Side-chain substitutions in a minibinder for an integron gene cassette protein

The binder covers a patch of beta strands and neighbouring loops on an integron gene cassette protein from Thermomonosporaceae. All structures and binding effects described here are computed rather than measured.

Target sequence: MSVPEHEAPAVESYVRLRSLEMHLRAHGFATQMVAGSLVVRNMTARSLCGSAGVAGDVISCRPHEDDEGRYWFFTSWQQPIAESDRITDALVMIKGYLGAPA

Starting binder, 80 residues: MTLEEKVLSAFKSMSDKEKVAALKKVAEAVLSDGKVPKDFKKKFRESLEMFKELKDNSEVLELIGASMLSQVVRYVEANQ

Structure prediction before any mutation:
Amino acid sequence: MSVPEHEAPAVESYVRLRSLEMHLRAHGFATQMVAGSLVVRNMTARSLCGSAGVAGDVISCRPHEDDEGRYWFFTSWQQPIAESDRITDALVMIKGYLGAPA
Amino acid sequence: MTLEEKVLSAFKSMSDKEKVAALKKVAEAVLSDGKVPKDFKKKFRESLEMFKELKDNSEVLELIGASMLSQVVRYVEANQ
Repeated sequence: MSVPEHEAPAVESYVRLRSLEMHLRAHGFATQMVAGSLVVRNMTARSLCGSAGVAGDVISCRPHEDDEGRYWFFTSWQQPIAESDRITDALVMIKGYLGAPA
Repeated sequence: MTLEEKVLSAFKSMSDKEKVAALKKVAEAVLSDGKVPKDFKKKFRESLEMFKELKDNSEVLELIGASMLSQVVRYVEANQ
């Protein structure tokens, strides 16, 4: 049984976010899927702004118009993180702006 | 404390209702300002759509809102 083609992009995004989630959890990040996006928190870091609290972001996955429609991860400010097949690159980028968990 | 830290601290102290109201006022100011670059407005609109979709989750509301306000403050400081 095939799914309708217009539903395939949501499945593609979800699978890629779940893959990223598994790797982020292996590296000590707290994660939660919310409405098709991935909430990521570094529970051991302080925010770059110096406020007390948890560093975090909401990551999405969608085709990148400037990369032939290949799926990429994006920050909540919609900055590209990495192509979804490049999980190690995504981890490096995410650790860079959220800090590495202890 | 930097201006960004002051703005984010104030935002975090708001109720969810106040956070939504504050972001709506900021959105009106940003999106109606002819001097704000189109690329910035595009990212702001996309972030705002994510904010609206997820605002029922208080922690997500705060994360997305703080990210948006941080970008606005940085833009304002860079263009003064």

Binder helices 3 and 4 supply most of the starting interface. Their Phe40, Lys43, Phe44, Ser47, Met68 and Gln71 gather around Trp77 in a target loop, while binder Met50, Leu54, Glu59, Leu63 and Ile64 meet the strands. Each candidate is made from and compared with the working design, the best so far, which is initially this sequence.

1. What follows from leucine in place of Glu4 and tyrosine in place of Leu54? Result: Predicted binding is about the same. Position 4, in helix 1, has no steady target contact either way. In helix 3, Tyr54 keeps leucine's contacts with target Val34 and Ala35 and adds hydrogen bonds to Ser37 and the Val34 backbone. These may only repay the cost of displacing water. Neither substitution is kept.

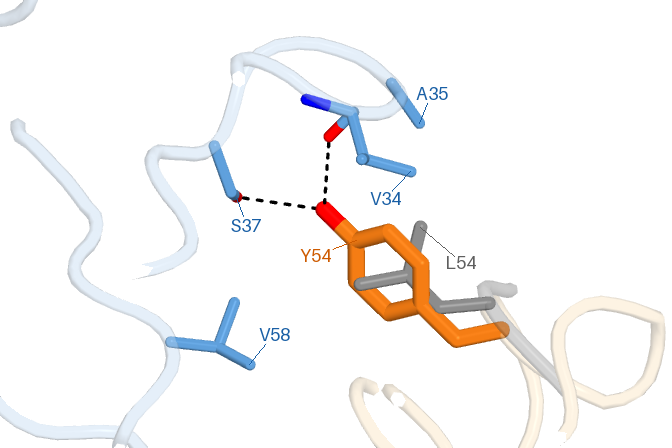
Tyrosine in place of Leu54 near target Val34, Ala35 and Ser37, with the old side chain gray, the new orange and target residues blue. These views use one predicted model apiece and draw its polar contacts as dashes; the description keeps to bonds found in a majority of the models.

2. How does the binder fare with methionine in place of Phe40 and histidine in place of Glu59? Result: It is predicted to bind far worse, and cannot be placed reliably on the target. Phe40 ordinarily rests against target Trp77, and Glu59 forms a salt bridge with target Arg41. Losing the aromatic ring, the charge or both could be responsible.

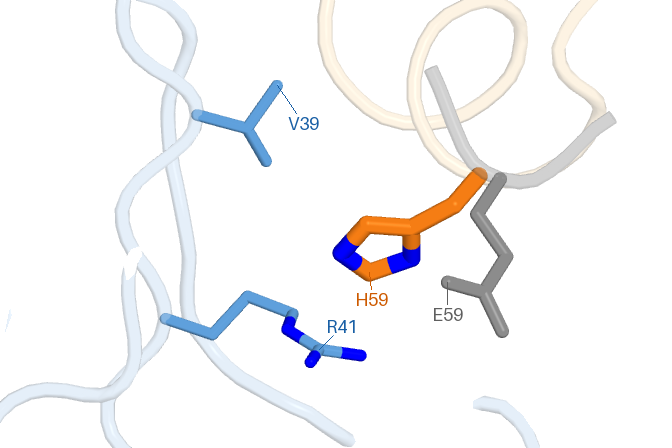
Histidine in place of Glu59, with target Val39 and Arg41.

3. What does serine in place of Leu63 do? Result: This candidate is predicted to bind far worse, with no dependable bound arrangement. Leu63 extends from helix 4 over target Gly56 and Asp57. Glycine leaves the strand's backbone accessible to a large side chain, and small, polar serine probably cannot cover it.

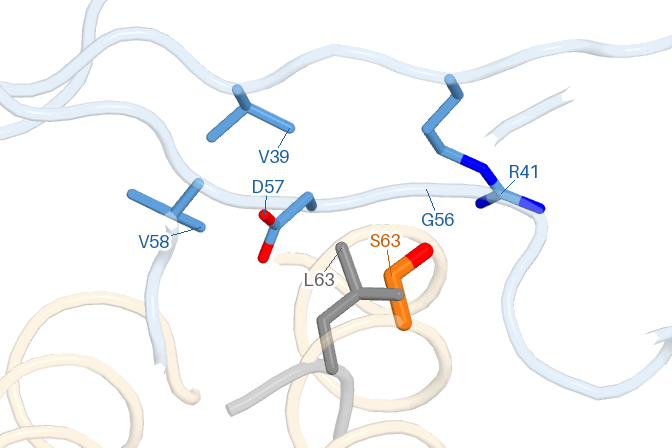
Serine in place of Leu63, with target Arg41, Gly56 and Asp57.

4. What about valine in place of Phe44? Result: The binder is predicted to bind worse. Valine still reaches target Trp77 from helix 3, and binder Val60 gains contact with target Val34. The smaller side chain presumably covers less of the tryptophan ring and suits a helix less well, so Phe44 stays.

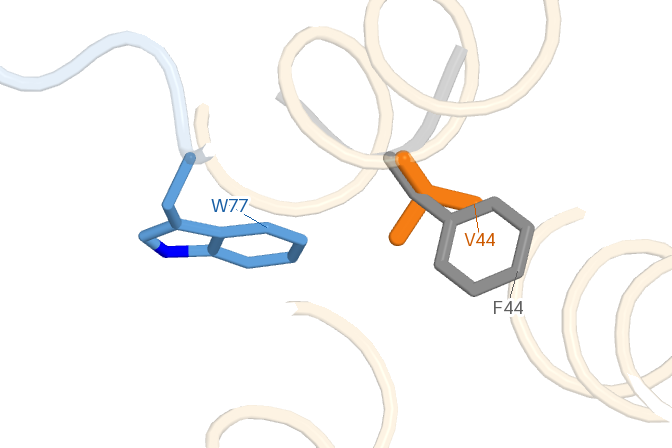
Valine in place of Phe44, beside target Trp77.

5. What happens with phenylalanine in place of Met50 and glycine in place of Met68? Result: Far worse binding is predicted, and the binder's placement becomes uncertain. In the working design, Met50 lies against target Val58 and Ser76, and Met68 against Trp77. A rigid ring may not fit where methionine bends, while glycine removes a side chain and may loosen helix 4. Their effects cannot be separated.

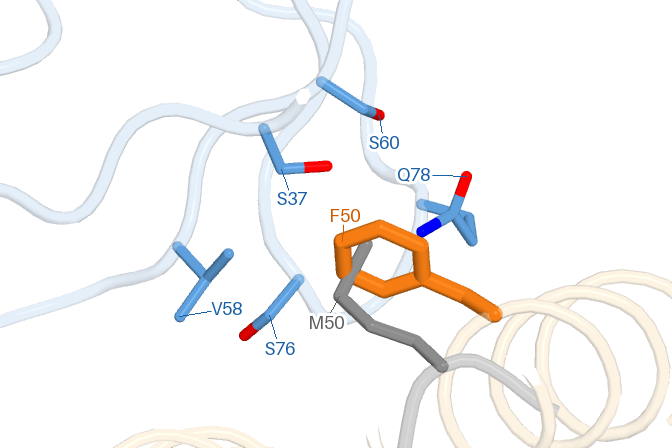
Phenylalanine in place of Met50, with target Val58, Ser76 and Gln78.

6. How do tryptophan in place of Glu4 and aspartate in place of Glu59 compare with the originals? Result: The candidate is predicted to bind about as well. Trp4 gains a hydrogen bond to the backbone of target Ala52, while the shorter Asp59 loses the salt bridge and only grazes target Arg41. The effects may cancel, or both may be small. The starting sequence remains the working design.

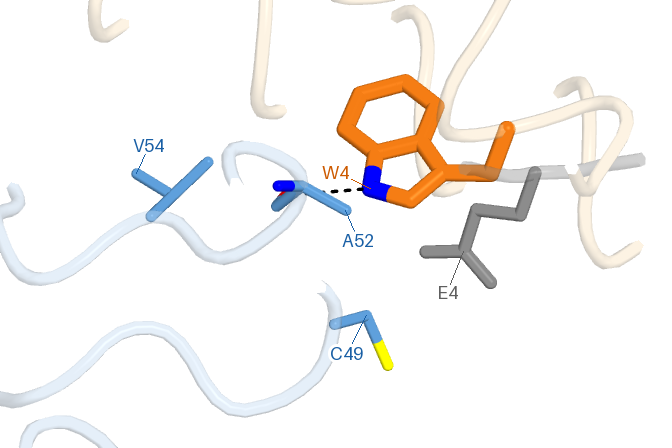
Tryptophan in place of Glu4, with target Cys49, Ala52 and Val54.

7. What comes of methionine in place of Glu62 and asparagine in place of Ser67, both in helix 4? Result: This candidate is predicted to bind far better and becomes the working design. Where serine hydrogen-bonds to target Ser76, Asn67 bonds to target Asp57 and the Gly56 backbone and touches Val54. Its longer amide, both donor and acceptor, seems well suited to this strand. Met62 brushes target Leu48, where glutamate has no steady contact. Binder Asn57 and Val60 take over from Leu54 against target Val34, and Val60 also meets target Val58. The contacts suggest that Asn67 matters more, but this pair does not isolate it.

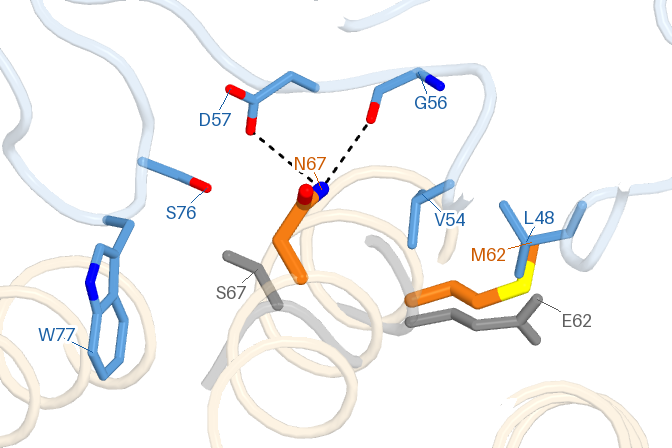
Asparagine in place of Ser67 and methionine in place of Glu62, with target Leu48, Val54, Gly56 and Asp57.

8. What is the effect of valine in place of Met62 and phenylalanine in place of Gln71? Result: The pair is predicted to bind far worse, leaving no trustworthy model of the complex. Met62 only skims target Leu48, whereas Gln71 sits against target Trp77. A ring might crowd the tryptophan, or branched valine might weaken helix 4.

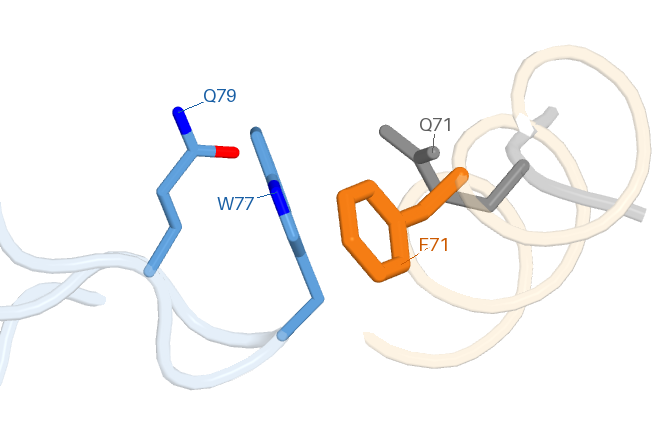
Phenylalanine in place of Gln71, with target Trp77 and Gln79.

9. And histidine in place of binder Ser47, with tyrosine in place of Gln71? Result: Predicted binding is far worse, and the new contacts cannot be assigned. Both original residues touch target Trp77, and the serine also hydrogen-bonds to the backbone of target Ser76. Histidine could break that bond, and either ring could be too bulky here.

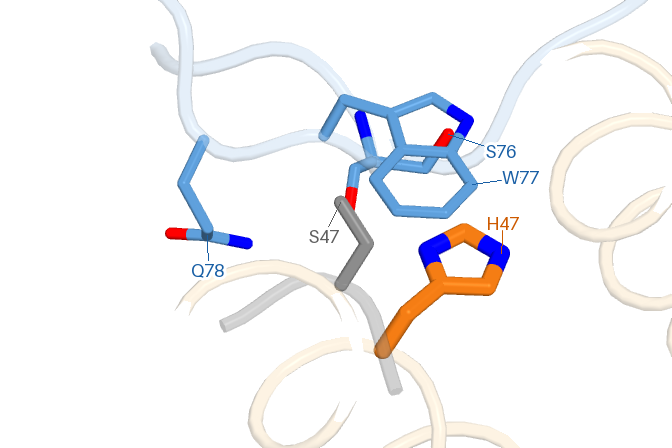
Histidine in place of binder Ser47, with target Ser76, Trp77 and Gln78.

10. What does glutamate in place of Lys12 do in helix 1? Result: The binder is predicted to bind better, and Glu12 is carried forward. Lys12, hydrogen-bonded to target Ser51 at the start, has no steady partner in the working design. Glutamate settles against target Ser47 and Leu48 and bonds to the Leu48 backbone, while binder Ala66 also gains contact with Leu48. A carboxylate can accept a hydrogen bond from a backbone NH, as lysine cannot, which may explain the gain.

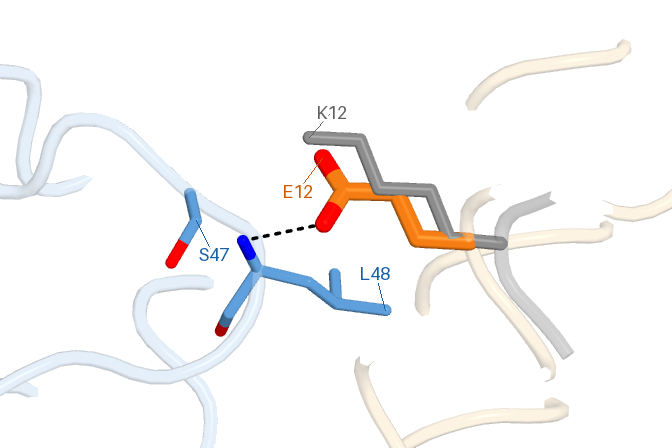
Glutamate in place of Lys12, with target Ser47 and Leu48.

11. What happens with glutamate back in place of Met62? Result: Predicted binding is essentially unchanged. Either side chain now lies against target Leu48, glutamate presumably through its methylene groups. This supports Asn67 as the main source of the gain in candidate 7. The working design keeps Met62.

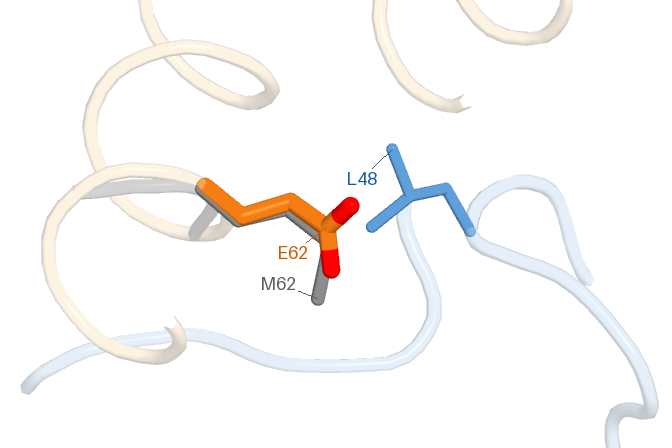
Glutamate in place of Met62, beside target Leu48.

12. How does glutamine in place of Glu59 fare? Result: It is predicted to bind about equally well. The neutral amide keeps contact with target Val39 and lies along Arg41, trading the salt bridge for a hydrogen bond. The charge pair therefore appears dispensable, consistent with candidate 6, though Glu59 stays.

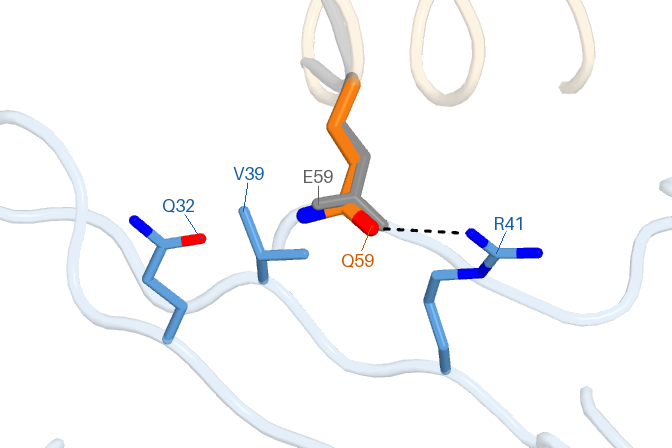
Glutamine in place of Glu59, with target Gln32, Val39 and Arg41.

13. What follows from lysine in place of Ala66 in helix 4? Result: The candidate is predicted to bind far worse. Alanine nestles against target Leu48 and Val54, while lysine retains only Val54. Binder Leu8 loses target Cys49 and Val54, and Glu12 loses its backbone hydrogen bond, although Asn67 gains one to target Ser76. The long, charged side chain probably pushes this target loop away from helix 1.

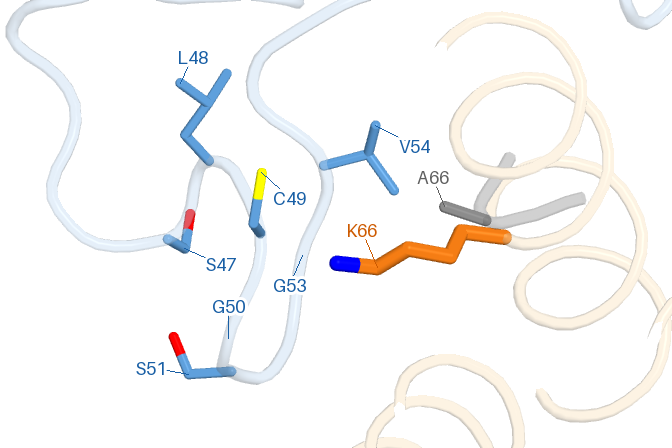
Lysine in place of Ala66, with target Leu48, Cys49 and Val54.

14. What about methionine in place of Phe44? Result: No clear change in binding is predicted, and Phe44 is retained. Methionine maintains contact with target Trp77, binder Gln71 gains a hydrogen bond to that tryptophan, and Asn67 rests against target Asp57. Taken with the valine of candidate 4, this suggests that hydrophobic reach matters more than aromaticity.

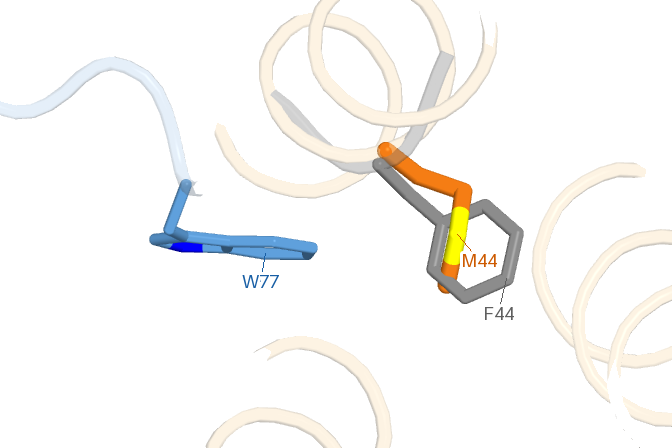
Methionine in place of Phe44, beside target Trp77.

15. What is the effect of phenylalanine in place of Lys43? Result: The binder is predicted to bind far worse, and its position on the target is unresolved. Lys43 stretches from helix 3 along target Trp77 and Gln79, hydrogen-bonding to Gln79 and the Gln78 backbone. Phenylalanine has neither the flexibility nor the donor group, a likely reason for the loss.

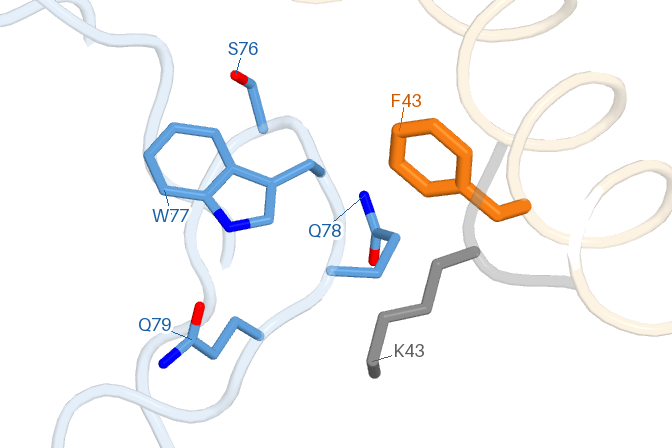
Phenylalanine in place of Lys43, with target Trp77, Gln78 and Gln79.

16. What comes of phenylalanine in place of Glu4? Result: Binding is predicted to stay about level. Glutamate only grazes target Gly53 and Val54, whereas the ring lies against both and against Cys49. The added contact brings no evident benefit, for reasons the structure leaves unclear, and Glu4 remains.

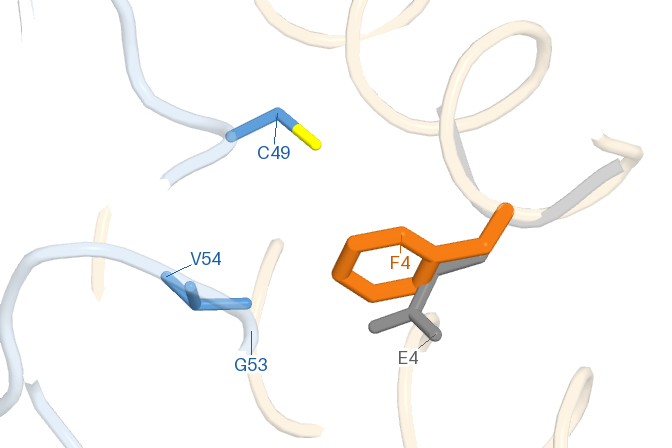
Phenylalanine in place of Glu4, with target Cys49, Gly53 and Val54.

17. How does the binder fare with arginine in place of Gln71? Result: It is predicted to bind much as before, and the substitution is not kept. Arginine, like glutamine, leans on target Trp77, although binder Lys43 loses its hydrogen bond to target Gln79. A flexible polar side chain seems sufficient here.

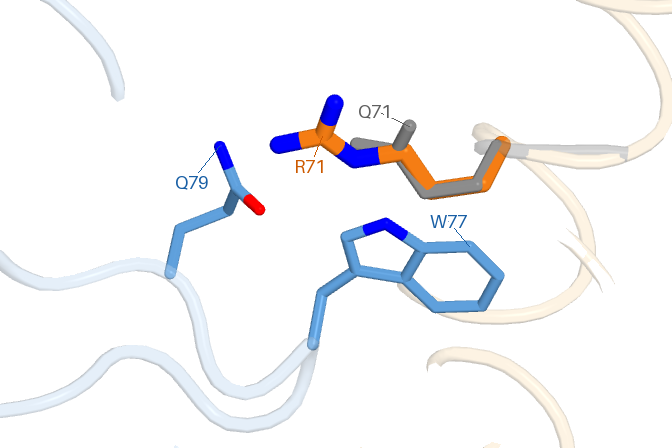
Arginine in place of Gln71, with target Trp77 and Gln79.

The best design overall is candidate 10, which carries Glu12, Met62 and Asn67. It is predicted to bind far better than the start, with a confidently modelled interface.

Final sequence: MTLEEKVLSAFESMSDKEKVAALKKVAEAVLSDGKVPKDFKKKFRESLEMFKELKDNSEVLMLIGANMLSQVVRYVEANQ

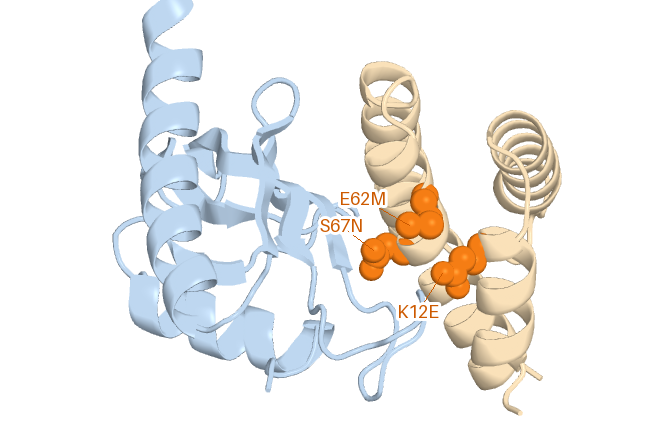
The final complex, with the target pale blue, the binder pale orange and side chains that differ from the start as orange spheres.

The predictions favor a binder that surrounds target Trp77 with Phe40, a large hydrophobic residue at 44 (phenylalanine or methionine) and a lysine at 43 that hydrogen-bonds to the same loop. Along the target strands, they favor leucine at 63 and, by inference, asparagine at 67, with binder Met50, Val60 and Ile64 covering target Val58. At the target's Leu48 loop, they favor glutamate at 12 to engage the backbone and a small alanine at 66. Binder positions 4, 54, 59, 62 and 71 each tolerate some change, and extra contacts at 4 or 54 bring no clear predicted gain.

The predictions argue against valine at 44, serine at 63, phenylalanine at 43 and lysine at 66. Rings at 47, 50 or 71, methionine at 40, histidine at 59, valine at 62 and glycine at 68 also warrant caution, although each appears only alongside another substitution.